A binder to this site had to handle helices that mix greasy side chains with polar and charged ones. Covering nonpolar surface releases water favorably, but burying a polar group carries a cost unless it finds a partner. The target was a four-helix bundle protein from Allomuricauda, possibly one domain of it, and the binder was a nanobody. All structures and binding effects here were model predictions, not experimental findings.

Target sequence: MEKGFEQIISWKKSRELNKEVYVLTERALFSKDFALRDQMRRASISISSNIAEGYGRKTKKEFIYFLNVAQASCYEVKSQLYLALDINYLDKVEFEKVYGICDEISKTIYGLIKHLENKT

Starting nanobody: EVQLVESGGGVVQPGGSLRLSCAASGSTFIIYFSAWYRQAPGKQRELVALIFRSGKINSADSVKGRFTISRVNAKDTVYLQMNSLRPEDTALYYCYMFVRRGGKDAGYWGQGTLVTVSS

Backbone model:
């Protein structure tokens, strides 16, 4: 994986997020709330999938479109982490770890979008 | 502070219908998503359905085709239409809303409304 979407920082981070979300959602109480577990996993996977798909498109405009979809999925994960914390599926330490990864991805996507918007 | 008030619970026969509502009150806020949770006696609380600000919906497999979550943005109200009710749907139903207010993001819970399905 030398060139292509695998080199995109937000994609690399989203791969890490997917692993962490899987681990988190297999814990005791969280694993038994199938609907929230499955929704959070789908939202997390959507981040990496949309970054990769956007990269494979022909135009910067198309790439930006898929990056915005990935950005929306970041917010879905972040907001669902708050719900999981509120219902005691995870503690504050676990919350801040995974939230931090997701927040970093979101900021990196924003930076990439701004970079692409400033190119001819 | 945001306060959530649920209503619409009650006793109903199997196969019947109920419509739960949850109204948010307080100063200006943005609702990012709303959810209904339920907890039967001796059971873990579980997600029934959620709806994002975008209109995207997710529902538990056990209620798909029978329960529909919806919202009315102008009234800051979320609904759960429950059709074809079964005894196993008996539970205390809780509303949850994740909101932004005054630059802060936070989740809020209602007090719960009891649904009993029995003959």
């Amino acid at each position: 994986m030398e060139k292509g979407f695998e080199q995109i920082i937000s994609w690399k981070k989203s791969r890490e997020l997917n692993k962490e979300v899987y681990v988190l959602t297999e814990r005791a109480l969280f694993s038994k709330d199938f609907a929230l577990r499955d929704q959070m996993r789908r939202a997390s996977i959507s981040i990496s999938s949309n970054i990769a798909e956007g990269y494979g498109r022909k135009t910067k405009k198309e790439f930006i479109y898929f990056l915005n979809v990935a950005q929306a999925s970041c917010y879905e994960v972040k907001s669902q982490l708050y719900l999981a914390l509120d219902i005691n599926y995870l503690d504050k330490v676990e919350f801040e770890k995974v939230y931090g990864i997701c927040d970093e991805i979101s900021k990196t996507i924003y930076g990439l979008i701004k970079h692409l918007e400033n190119k001819t | 502070e945001v306060q959530l008030v649920e209503s619409g619970g009650g006793v109903v026969q199997p196969g019947g219908s109920l419509r739960l509502s949850c109204a948010a009150s307080g100063s200006t806020f943005i609702i990012y998503f709303s959810a209904w949770y339920r907890q039967a006696p001796g059971k873990q609380r579980e997600l029934v359905a959620l709806i994002f600000r975008s209109g995207k919906i997710n529902s538990a497999d056990s209620v798909k085709g029978r329960f529909t979550i919806s919202r009315v943005n102008a009234k800051d109200t979320v609904y759960l239409q429950m059709n074809s009710l079964r005894p196993e749907d008996t539970a205390l139903y809780y509303c949850y809303m994740f909101v932004r207010r005054g630059g802060k993001d936070a989740g809020y819970w209602g007090q719960g409304t009891l649904v009993t399905v029995s003959s």

Numbering runs sequentially along each chain rather than by an antibody scheme, and every replacement was in the binder.

## Candidate 1: Y32→D + Y96→F

With Y32→D + Y96→F, predicted binding fell sharply relative to the starting design. Y32, in CDR1, had made no lasting contact, while Y96, in CDR3, lay against target L83 and hydrogen-bonded to D86. The variant could not be placed reliably. The missing hydroxyl or the new charge could have been responsible.

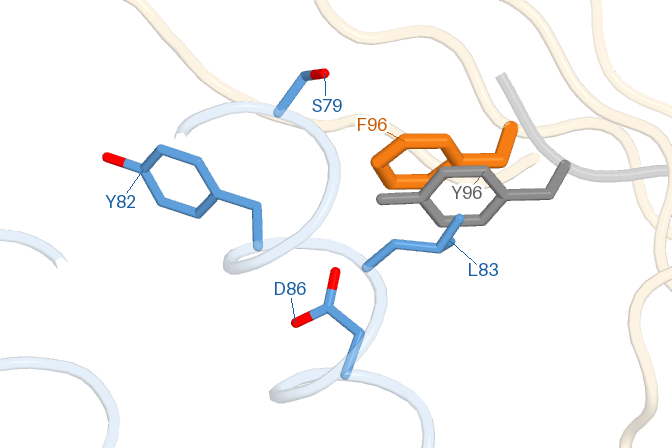
Y96→F near target S79, Y82, L83 and D86, with the old side chain gray, the new one orange and target residues blue. In every panel, a dashed line is a polar contact in that particular model; the text counts only contacts that most of the models share.

## Candidate 2: Y96→N

Compared with the starting design, Y96→N was predicted to bind far more weakly, and its placement was uncertain. Asparagine can donate hydrogen bonds, but it probably lacked the reach and surface to serve both target D86 and L83.

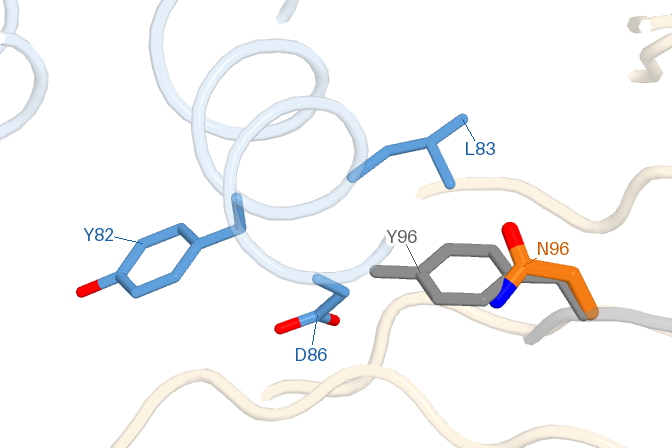
Y96→N laid onto the earlier pose, near target Y82, L83 and D86.

## Candidate 3: Y32→W + F98→V

Given Y32→W + F98→V, the binder's modelled hold tightened. The broad ring of W32 reached target Y75, while V98, in CDR3, kept phenylalanine's contacts with target S79 and Y82.

Elsewhere, binder F33 met target Q80, binder L50 met Q39, and binder Y96 hydrogen-bonded to the Y82 backbone. Binder Q44, L47 and N58 lost interactions with target L29, D33 and A35, respectively. Neither replacement could take sole credit, and both were carried forward.

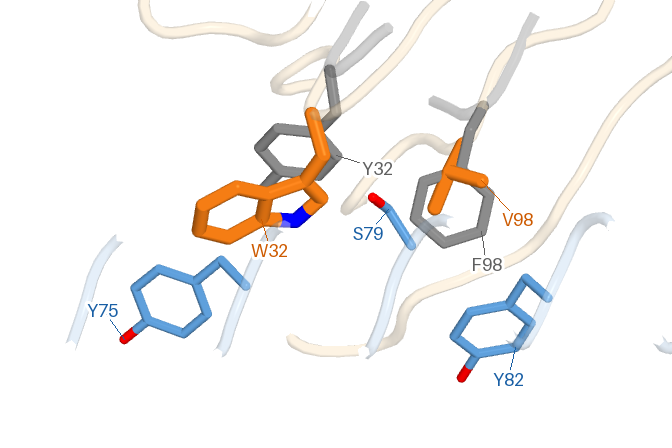
Y32→W + F98→V near target Y75, S79 and Y82.

## Candidate 4: F52→N

Predicted binding dropped steeply with F52→N. In the best design so far, this CDR2 ring rested against target Q39, E76 and Q80, whereas the variant had no dependable binding position. Polar side chains have carbon stems that a ring can cover, and a small amide probably covered too little.

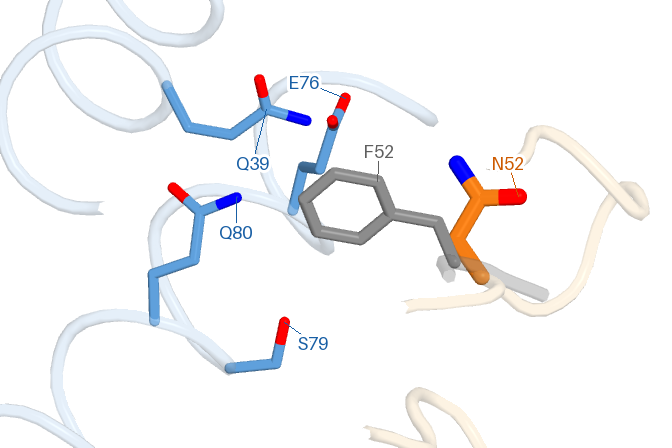
F52→N near target Q39, E76, S79 and Q80.

## Candidate 5: W32→R

Against the best design so far, W32→R was expected to bind much more weakly. Tryptophan had leaned on target Y75, but arginine yielded no trustworthy complex. Because the original tyrosine had managed without a steady contact, the charge or lost aromatic shape may have mattered beyond Y75 itself.

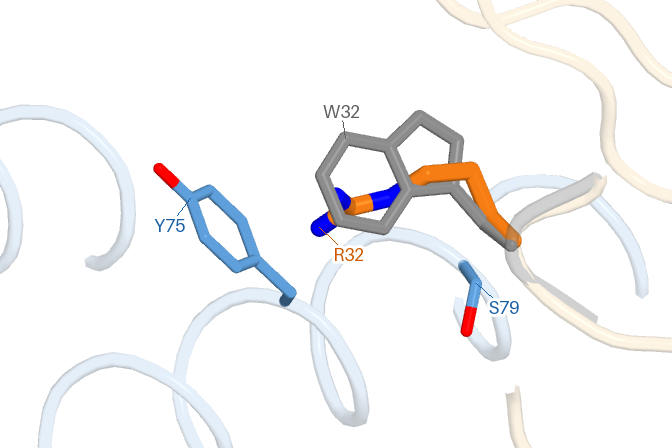
W32→R laid onto the earlier pose, near target Y75 and S79.

## Candidate 6: F33→V + F52→K

With F33→V + F52→K present, the computed hold loosened greatly and the binder's position became uncertain. F33, in CDR1, had covered target S79, Q80 and L83, beside the patch under binder F52. Removing both rings probably cost considerable packing, though their shares could not be separated.

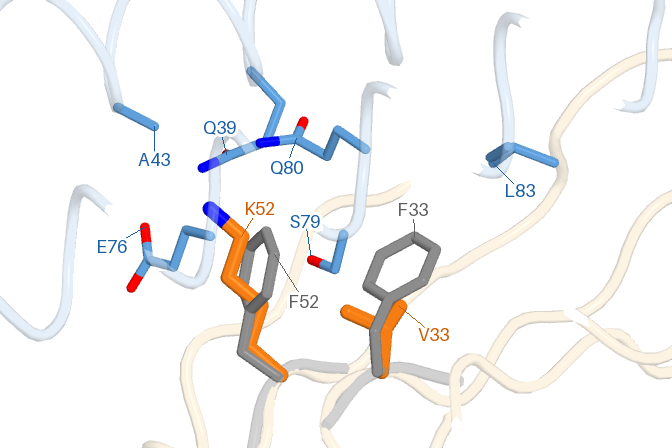
F33→V + F52→K laid onto the earlier pose, near target Q39, E76, S79, Q80 and L83.

## Candidate 7: F33→E + G107→S

For F33→E + G107→S, predicted binding went far down, with no reliable arrangement. Glutamate would have put a charge where the ring had covered target L83, a plausible penalty. However, G107 in CDR3 had grazed target D86, and adding a side chain there may also have contributed.

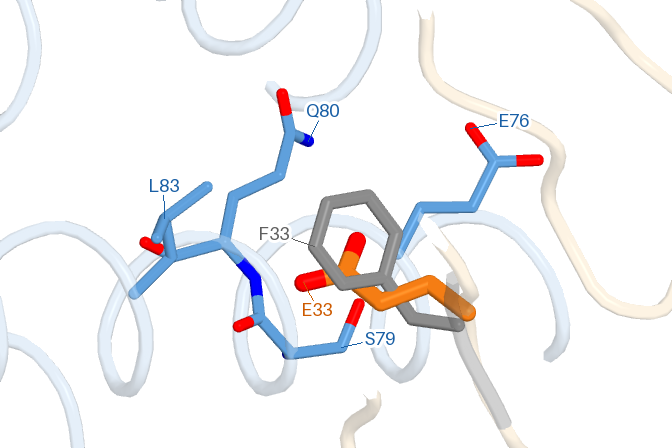
F33→E laid onto the earlier pose, near target E76, S79, Q80 and L83.

## Candidate 8: F52→R

The F52→R variant was modelled as much weaker than the best design so far and found no convincing placement. Arginine could in principle have paired with target E76, but a flexible, charged chain apparently could not substitute for the flat ring.

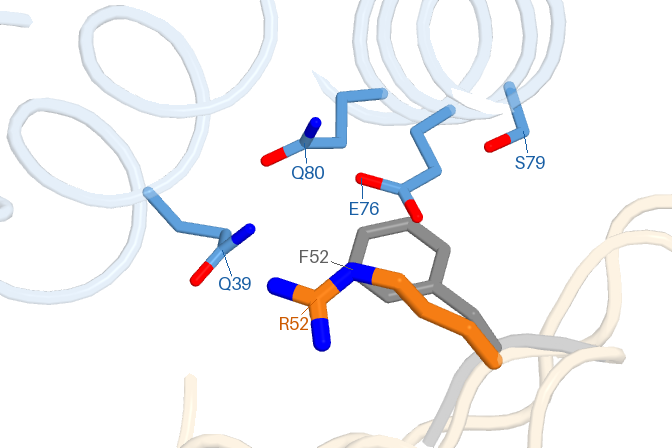
F52→R laid onto the earlier pose, near target Q39, E76, S79 and Q80.

## Candidate 9: Y96→E

Once Y96→E was introduced, the predicted hold slackened severely. Tyrosine had contacted target L83 and D86, hydrogen-bonding to D86 and to the backbone of Y82 and L83. The variant could not be positioned with confidence. Glutamate lacks the ring, normally cannot donate hydrogen bonds, and may have repelled D86.

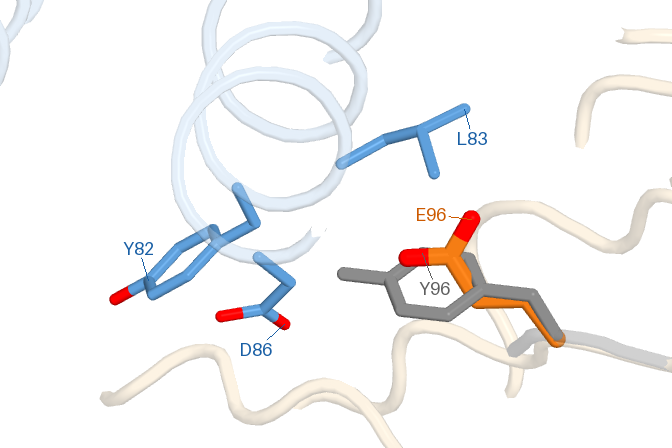
Y96→E laid onto the earlier pose, near target Y82, L83 and D86.

## Candidate 10: D105→E

Predicted binding went up with D105→E, which was carried forward. In CDR3, D105 had touched target Y82 and bonded to it through the binder's backbone; E105 kept only the packing. The extra methylene may have eased the fit, but the contacts did not explain the gain.

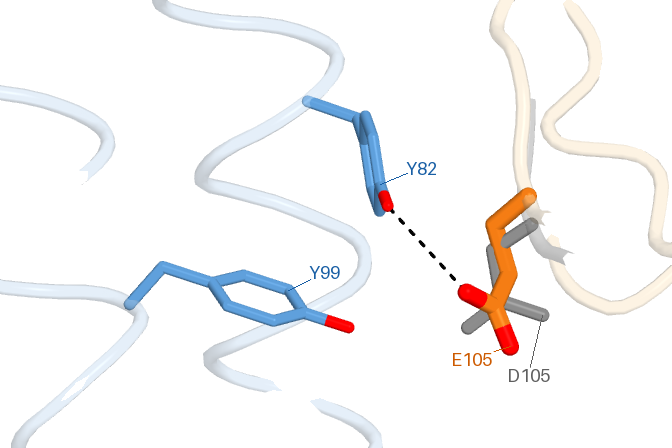
D105→E near target Y82 and Y99.

## Candidate 11: V98→L

Relative to the best design so far, V98→L was predicted to bind far more tightly, and it was kept. Valine by then touched only target Y82, whereas the longer leucine reached S79 too. Binder F33 lost its contact with target Q80, and binder Y96 lost its bonds to the target backbone. The original phenylalanine had also reached both S79 and Y82, so leucine's shape may have mattered alongside its length.

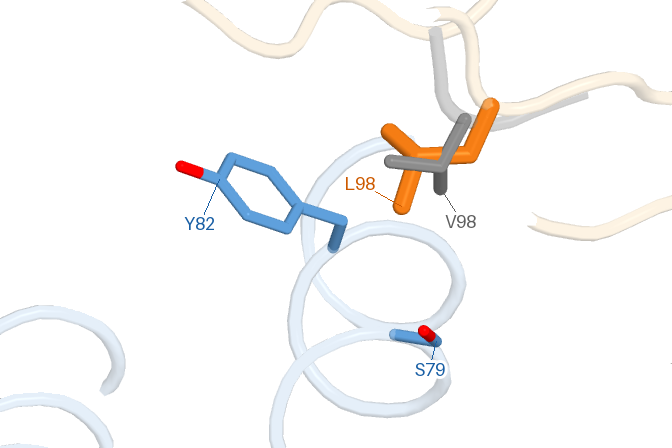
V98→L near target S79 and Y82.

## Candidate 12: K56→R

With K56→R in place, the modelled hold stayed about the same, so lysine remained. Both side chains formed a salt bridge from CDR2 to target E76, although only lysine also packed against it. Either positive group appeared adequate.

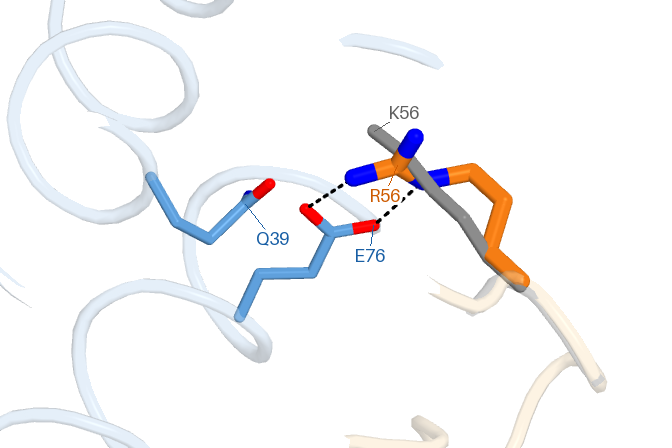
K56→R near target Q39 and E76.

## Candidate 13: A106→S

Predicted binding hardly moved with A106→S, which was not retained. Neither residue at this CDR3 position made lasting contact with the target, so the added hydroxyl had no evident partner there.

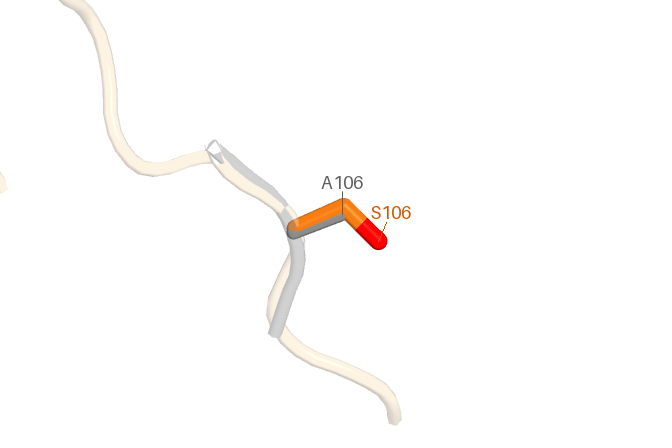
A106→S, with no target residue close enough to draw.

## Candidate 14: T28→S

The T28→S variant and the best design so far were expected to bind about equally, and threonine stayed. Neither side chain in CDR1 steadily engaged the target, which probably made the methyl group dispensable.

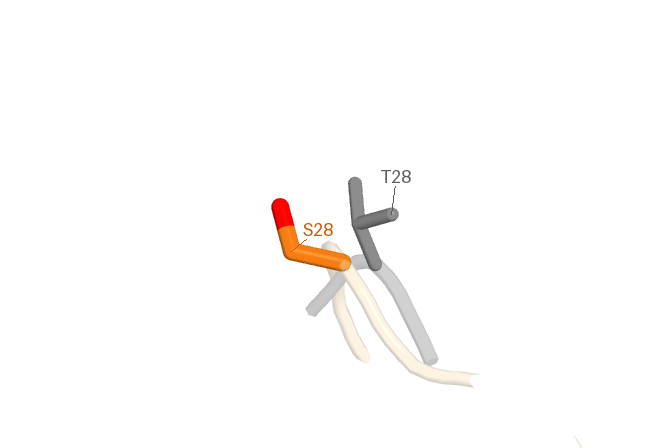
T28→S, with no target residue close enough to draw.

## Candidate 15: F33→N

Under F33→N, the computed hold loosened greatly. Asparagine hydrogen-bonded to target S79 but gave up the ring's packing on S79 and L83, while binder Y37 stopped packing against target D33. The new polar bond apparently could not repay the lost nonpolar cover.

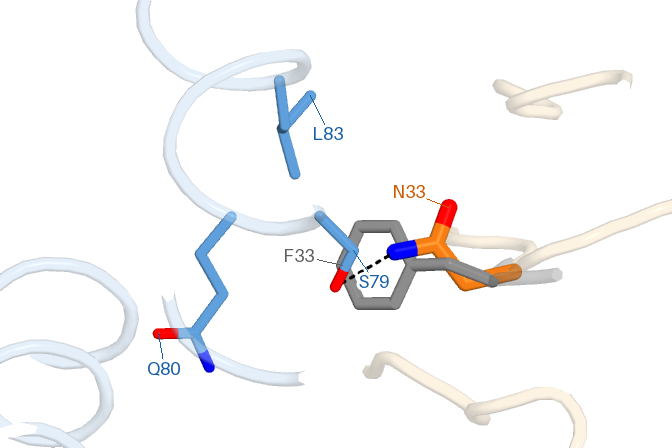
F33→N near target S79, Q80 and L83.

## Candidate 16: F52→L

Predicted binding declined heavily with F52→L. Phenylalanine had by then spanned target Q39, E76, S79 and Q80, whereas leucine touched only E76. Together with the other replacements here, this suggested that the ring's breadth mattered beyond greasiness alone.

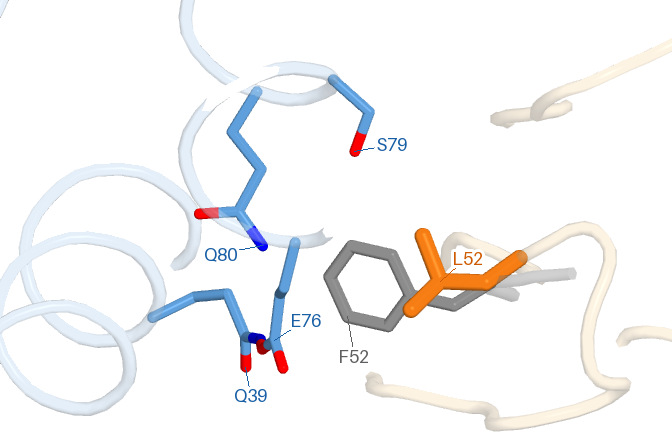
F52→L near target Q39, E76, S79 and Q80.

## What the target favored

Candidate 11 was the best overall, carrying Y32→W + F98→L + D105→E relative to the start. Its interface was modelled with confidence, and its predicted binding was far stronger than the starting design's.

Final nanobody: EVQLVESGGGVVQPGGSLRLSCAASGSTFIIWFSAWYRQAPGKQRELVALIFRSGKINSADSVKGRFTISRVNAKDTVYLQMNSLRPEDTALYYCYMLVRRGGKEAGYWGQGTLVTVSS

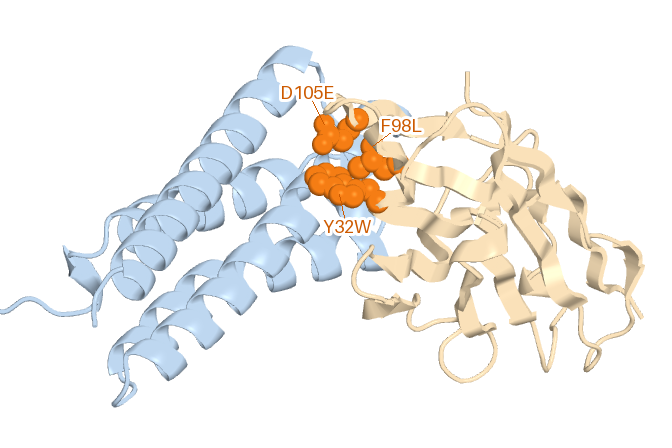
The whole final complex, with the target pale blue, the binder pale orange and the side chains changed from the start as orange spheres.

The predictions favored aromatic residues at the center of the interface: binder F33 over target S79 and L83, F52 across target Q39, E76, S79 and Q80, and Y96 offering both a ring to target L83 and a hydroxyl to D86. They preferred leucine to valine at binder position 98, and glutamate to aspartate at 105, both beside target Y82. Tryptophan did much better than arginine at 32, although its contact with target Y75 was not a steady feature of the final model.

Either lysine or arginine at binder position 56 suited target E76, and small changes at 28 and 106 made little difference. Framework residues Y37, R45, L47 and W109 together covered target L36, L83 and I87, but were never varied.

Above all, the predictions argued against trading the rings at binder positions 33, 52 and 96 for smaller or charged side chains, even where a polar partner lay close by.